The binding site on the ribosomal protein S18 acetylase RimI from Allokutzneria posed a problem of mixed chemistry: acidic and basic side chains lay among aromatic and aliphatic ones, across helices, strands and loops. A nanobody had to cover this surface while compensating the polar groups it removed from water. Every structure and binding effect described here was computed, not measured.

Target sequence: MSEDLRIRAADLADLDDLSEIHTRARASYYRGHVDERVLVDPDQAARRRDVIEGFLYSPDQALLCAELDGRLVGFTAAGPSHDPDADPARVGELYSLYVAPPSWRRGVGGELLRAAVSRLRVSFGYLTLWVWERNARARSFFAARGWWLDEMARRADCPSFVRYQRHL

Starting nanobody: QLQLVESGGGLVQAGGSMRLSCAASGSISNFLMGWHRQAPGKQRELVAAIGFRYIGYDDSVKGRFTISRDNTKNTVYLQMNSLKVEDTAVYYCARYRFDSGWGLAYWGQGTQVTVSS

Predicted structure:
């Protein structure tokens, strides 16, 4: 019986599975809180898939996936900050951390976060991420792991998201 | 700090052409970029978007408008041909966030395009 959890760099062969995980995890996080048409819009899914593919060709960004018993169950994307108020040479960002719903509560999220931080600390001493303000589970998850709310961060075009920060 | 600056708008006769530019103060590589427009009294709506391999257009502009990008200059373009009076709007450049997924974007200040008959 194998219960091996492995974190590895993603590659192009993973793209379909990563896109599936992204769609499923987002739907699970936001179902009942946003218009269902937004969650299932195939054009938005295609655009998100395209961005994931672009990351696979970018040397400055990390895309790591989690395998549990040989199956992809989650992923994380990280790299230089995308925020307009940050110096991308000095600030790193966790762009995403998703775990497929069947694999929740199996420690996958913690292992992905540890791996992402490990990659980011090579280049950055200060990290940020954005979380939907009503995602209490994610906010608790990051707070328990040394991230804290950046109360000075504000975005008129994204008022429902809050930024968390961590010094390394 | 990231800034998106649109330029190239103005007054043009129906049937004419115009090229909009959006210069970014930072890298746009690996970002989905787009053009939106907002006519008076209407909601801001997507016109065109361009990603790594993705290119998409609203049906009302397909065949007339072409979106392109030059990552070495951090610039996105919108070539608009066969312009119609209904194309009159403020055109906004957008850089979309990877994780937002819902059209959350960093926006430029916009450039006015006025098409006269």
């Amino acid at each position: 019986m194998s219960e091996d959890l492995r974190i590895r760099a993603a590659d192009l062969a993973d793209l379909d599975d990563l896109s599936e995980i992204h769609t499923r995890a987002r739907a699970s996080y936001y179902r009942g809180h946003v218009d269902e048409r937004v969650l299932v819009d195939p054009d938005q899914a295609a655009r998100r898939r395209d961005v994931i593919e672009g990351f696979l060709y970018s040397p400055d960004q990390a895309l790591l996936c989690a395998e549990l018993d040989g199956r992809l169950v989650g992923f994380t994307a990280a790299g230089p900050s995308h925020d307009p108020d940050a110096d991308p040479a000095r600030v790193g960002e966790l762009y995403s951390l998703y775990v497929a719903p069947p694999s929740w509560r199996r420690g996958v999220g913690g292992e992905l976060l540890r791996a992402a931080v490990s990659r980011l600390r090579v280049s950055f001493g200060y990290l940020t991420l954005w979380v939907w303000e009503r995602n209490a589970r994610a906010r608790s998850f990051f707070a328990a792991r040394g991230w804290w709310l950046d109360e000075m961060a504000r975005r008129a075009d994204c008022p429902s998201f809050v930024r968390y920060q961590r010094h390394l | 700090q990231l800034q998106l600056v649109e330029s190239g708008g103005g007054l043009v006769q129906a049937g004419g052409s115009m090229r909009l530019s959006c210069a970014a103060s930072g890298s746009i590589s690996n970002f989905l970029m787009g053009w939106h427009r907002q006519a008076p009294g209407k909601q801001r709506e997507l016109v065109a978007a361009i990603g790594f391999r993705y290119i998409g257009y609203d049906d009302s502009v397909k065949g007339r408008f072409t979106i392109s990008r030059d990552n070495t200059k951090n610039t996105v373009y919108l070539q608009m041909n066969s312009l119609k009076v209904e194309d009159t709007a403020v055109y906004y450049c957008a850089r979309y966030r990877f994780d937002s997924g819902w059209g959350l974007a960093y926006w430029g200040q916009g450039t006015q395009v006025t098409v006269s008959s």

Residues were numbered sequentially along each chain, not by an antibody scheme. Each candidate was made from, and compared with, the best design so far, called the template.

The first candidate, R53P with R97G, was predicted to underperform the template by a wide margin. Binder R53 in CDR2 had formed a salt bridge with target E53, and binder R97 in CDR3 another with target D83. Both charges were removed, but the candidate could not be placed reliably, and neither substitution could be blamed alone.

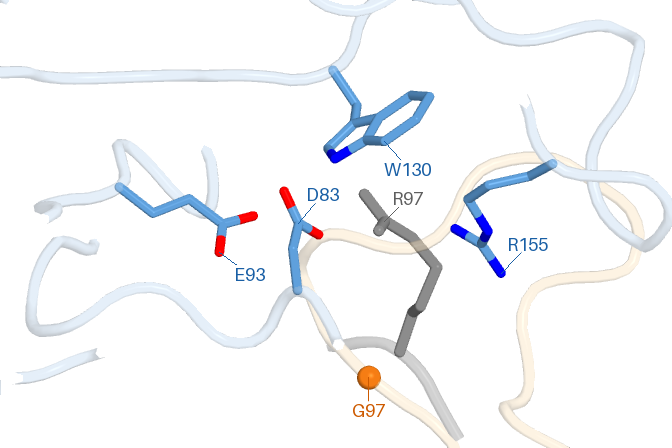
R97G, overlaid on the template's pose, near target D83, E93, W130 and R155, with the old side chain gray, the new orange and target residues blue. Only one of the repeated predictions is pictured each time, with dashes for its possible hydrogen bonds; the description keeps to bonds found in a majority of the models.

Predicted affinity for F31L with R97L was essentially unaltered. Binder F31 in CDR1 had rested against target H82; both leucines merely grazed that residue, and the bridge to target D83 disappeared. New packing between binder L32 and target V51 may have compensated. The template was kept.

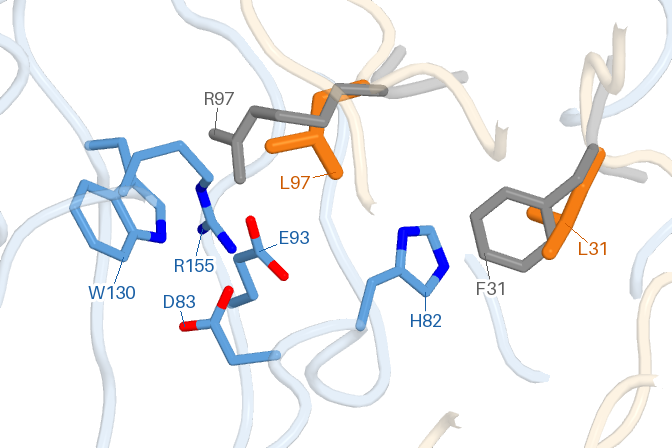
F31L and R97L beside target H82, D83, W130 and R155.

When F31S and R97Y were introduced, modelled binding held steady. The serine made no lasting contact, while the tyrosine lay against target R155, where arginine had brought two positive charges together. Relief of that repulsion perhaps offset the lost salt bridge. Neither substitution was retained.

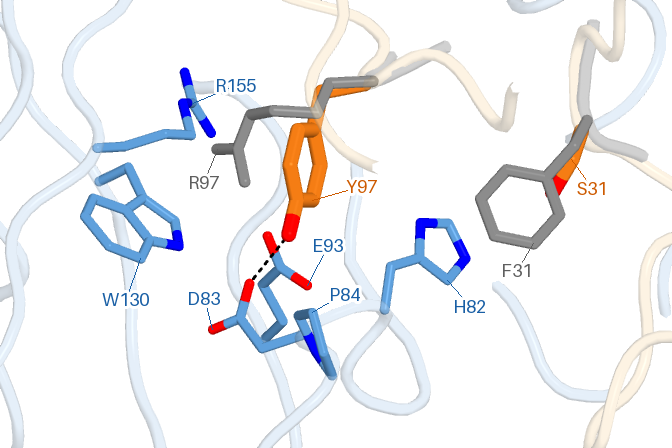
F31S and R97Y near target H82, D83 and R155.

In the candidate bearing F31Y and R53K, predicted recognition of the target was intact but no better, so the template stood. Both substitutions conserved their chemistry: tyrosine still offered target H82 an aromatic ring, and lysine still paired with target E53.

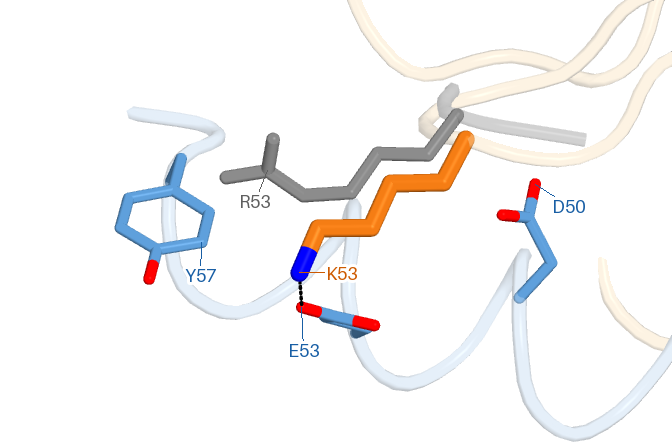
R53K beside target D50, E53 and Y57.

Computed binding after Y106L was better than that of the template. This CDR3 tyrosine had hydrogen-bonded to target D83 and touched target P84 and R155, whereas leucine kept only the P84 contact. The contacts did not explain the gain. This candidate became the template.

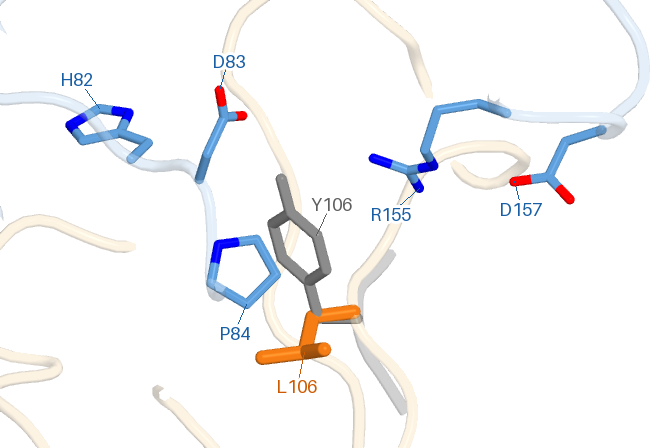
Y106L among target D83, P84 and R155.

The R95T candidate was predicted to underperform the new template and was set aside. Binder R95 in CDR3 had hydrogen-bonded to the backbone of target H82, apparently beyond threonine's reach. Binder D99 also lost its hydrogen bond to target Y98 and approached the like charge of target E93, suggesting a wider disturbance of the loop.

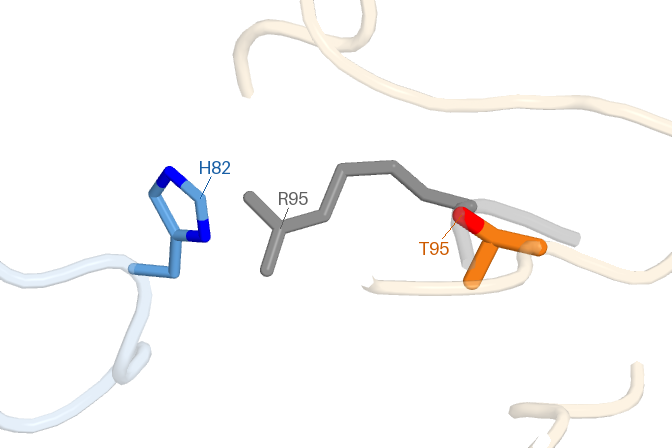
R95T beside target H82.

Predicted affinity for R97H was compromised. In this template, binder R97 bridged two target carboxylates, D83 and E93. Histidine, shorter and mostly neutral, replaced these with a hydrogen bond to target R155, probably a poor exchange. Arginine stayed.

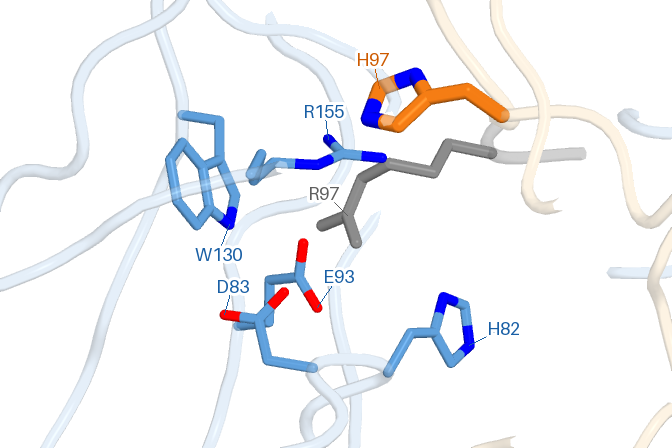
R97H near target D83, E93 and R155.

When F52I and L104W were introduced, modelled binding improved. In CDR2, isoleucine preserved the backbone hydrogen bond to target D50 and the packing against target E53 and Y57, while binder N30 gained contacts with target G54 and Y57. In CDR3, tryptophan gave up leucine's contacts with target R155 and F161 and only brushed target D157. The smaller residue at binder position 52 may have let CDR1 settle closer, but neither substitution was tested alone. Both were carried forward.

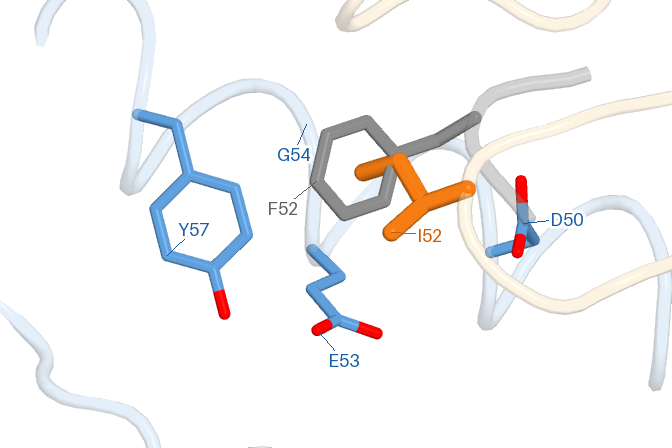
F52I against target D50, E53, G54 and Y57.

With F31K and L106Y, predicted recognition of the target was better. Lysine, like the phenylalanine before it, only skimmed the surface near target Q61. Binder L106 had by now lost steady contact, and the restored tyrosine hydrogen-bonded to the backbone of target H82. Binder R97 gained a bond to that backbone too, and binder D99 one to target H22. This polar network plausibly helped, although the credit belonged to the pair, which entered the template together.

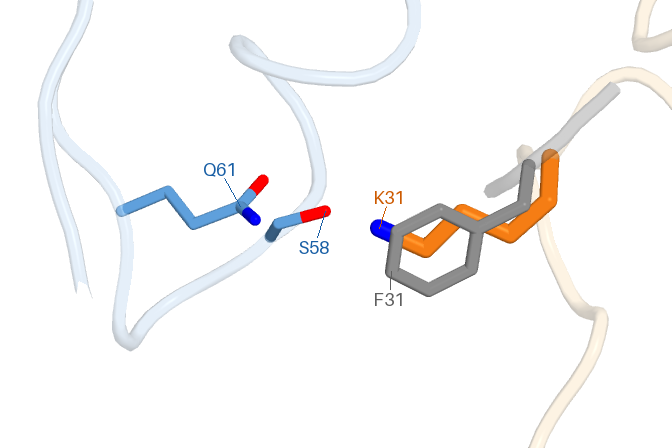
F31K near target S58 and Q61.

Computed binding after F98H was worse than that of the template. Binder F98 in CDR3 had occupied a largely hydrophobic pocket that included target V51, I52, F55 and F75. Histidine gained a backbone hydrogen bond to target S96 but lost contact with target I52 and F75. Its smaller, more polar ring probably suited the pocket less well, and phenylalanine was kept.

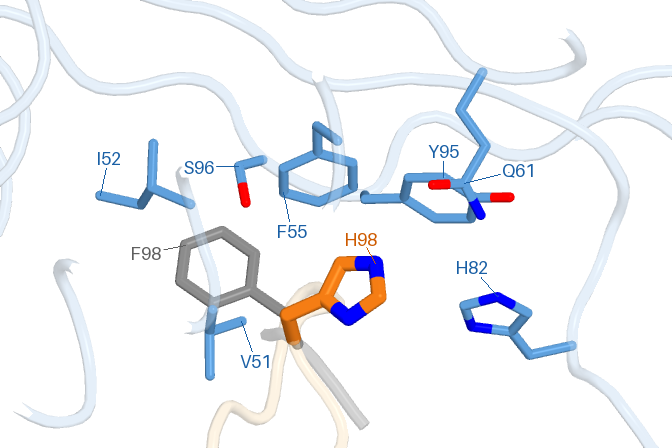
F98H among target V51, I52, F55, Y95 and S96.

The candidate combining R53H and G101E was predicted to underperform the template. Histidine reduced the salt bridge with target E53 to a hydrogen bond. In CDR3, glutamate touched target F161, but the backbone bonds from binder positions 100 and 101 to target R155 vanished. Either loss could have been responsible, and both substitutions were dropped.

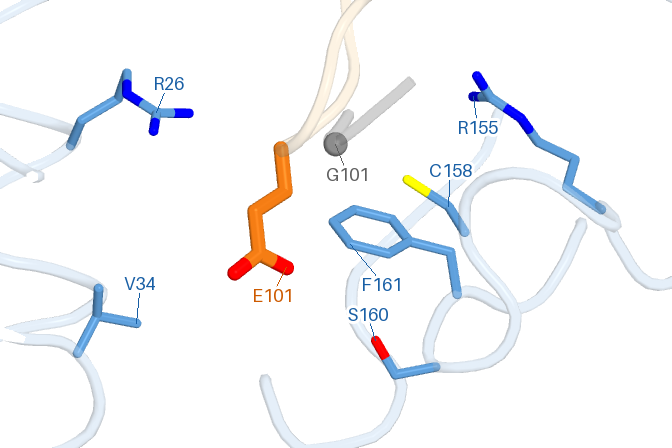
G101E near target R155, C158 and F161.

Predicted affinity for I52P was severely compromised. Proline still touched target D50 but lost isoleucine's backbone hydrogen bond to it, along with the packing against target E53 and Y57. A likely cause was that proline has no amide hydrogen to donate. Isoleucine remained.

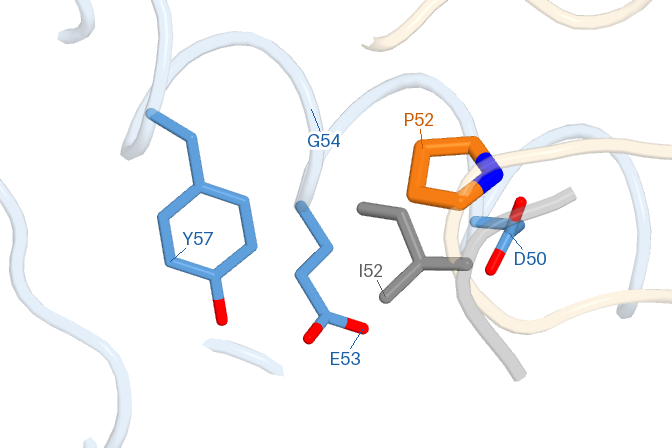
I52P beside target D50, E53 and Y57.

When R97Y was introduced alone, modelled binding declined, and the template stood. Tyrosine touched target H82 and R155 and hydrogen-bonded to target E93, but surrendered both salt bridges and the bond to the H82 backbone. The same substitution had been tolerated alongside F31S, perhaps because arginine then had less to lose, having not yet engaged target E93 or H82.

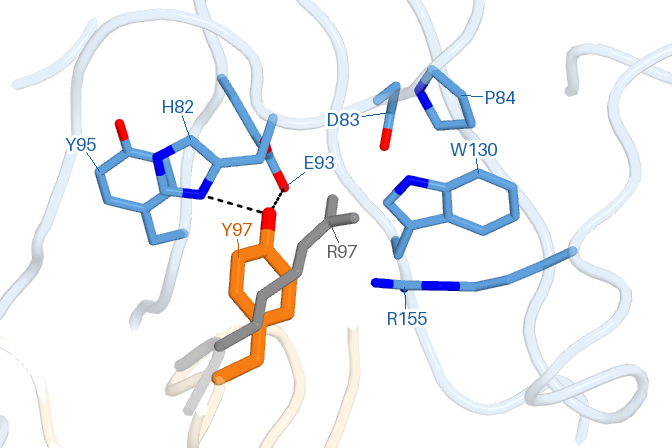
R97Y among target H82, D83, E93 and R155.

In the candidate with Y54E and S100F, predicted recognition was far poorer. Binder Y54 in CDR2 had hydrogen-bonded to target D43, R47 and D50; glutamate scarcely met this helix, possibly repelled by its aspartates. In CDR3, phenylalanine exchanged serine's bonds to target W130 and R155 for contacts along target Y95 to L97, and the nanobody shifted. The two effects could not be separated, and neither substitution was kept.

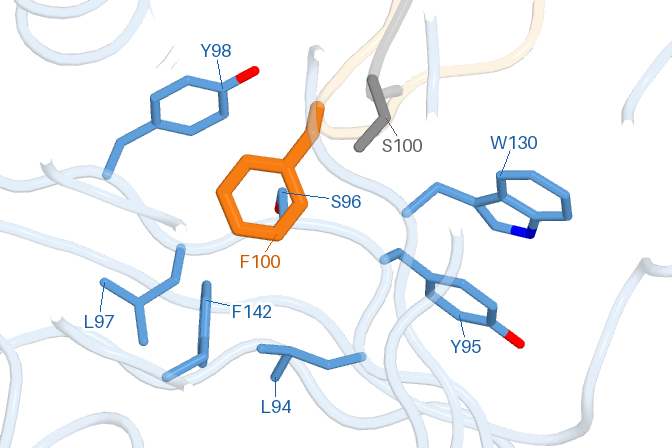
S100F near target Y95, S96, L97 and W130.

Computed binding after I52K with D99W was far worse than that of the template. Lysine retained most of isoleucine's contacts. Tryptophan lost aspartate's hydrogen bonds to target H22 and Y98 and reached target F55 and F75, and the nanobody moved on the target. Competition with binder F98 for that pocket was plausible, though a cost from lysine could not be excluded. The pair was discarded.

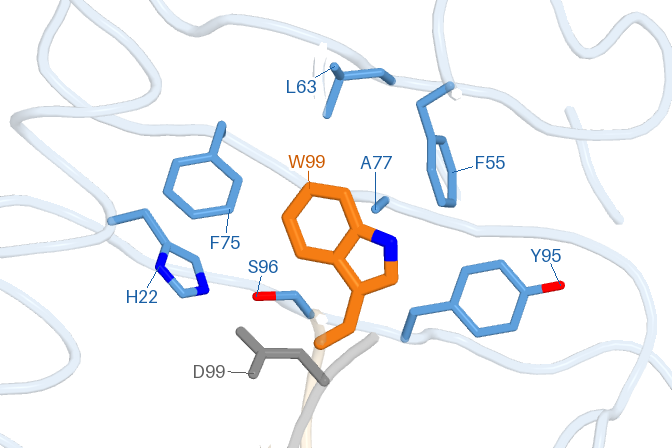
D99W among target H22, F55, F75 and Y95.

The best design overall therefore carried F31K, F52I and L104W, with tyrosine restored at position 106. It was predicted to bind far better than the starting nanobody, through a confidently modelled interface.

Final sequence: QLQLVESGGGLVQAGGSMRLSCAASGSISNKLMGWHRQAPGKQRELVAAIGIRYIGYDDSVKGRFTISRDNTKNTVYLQMNSLKVEDTAVYYCARYRFDSGWGWAYWGQGTQVTVSS

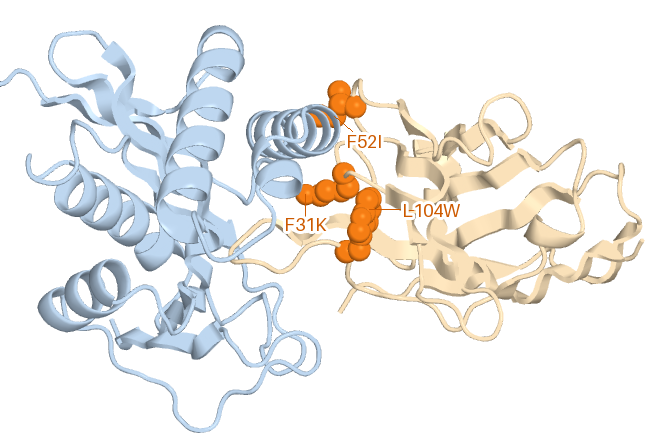
The final complex, with the target pale blue, the binder pale orange and side chains differing from the start as orange spheres.

The predictions favored a CDR2 that offered backbone hydrogen bonds to target D50, with isoleucine at binder position 52, a positive charge at 53 and tyrosine at 54. In CDR3 they favored R97 between the target's D83 and E93, a hydrophobic F98 in the pocket, and small residues at 99 to 101 that preserved hydrogen bonds. Binder position 31 tolerated varied side chains, W104 was favored only as part of a pair, and the preference at 106 appeared to depend on context. The models argued against proline at binder position 52, shortening R95, neutralizing a fully engaged R97 and placing a polar ring at 98. Less certainly, since these came only in pairs, they disfavored an acid at 54 and larger side chains at 99 to 101.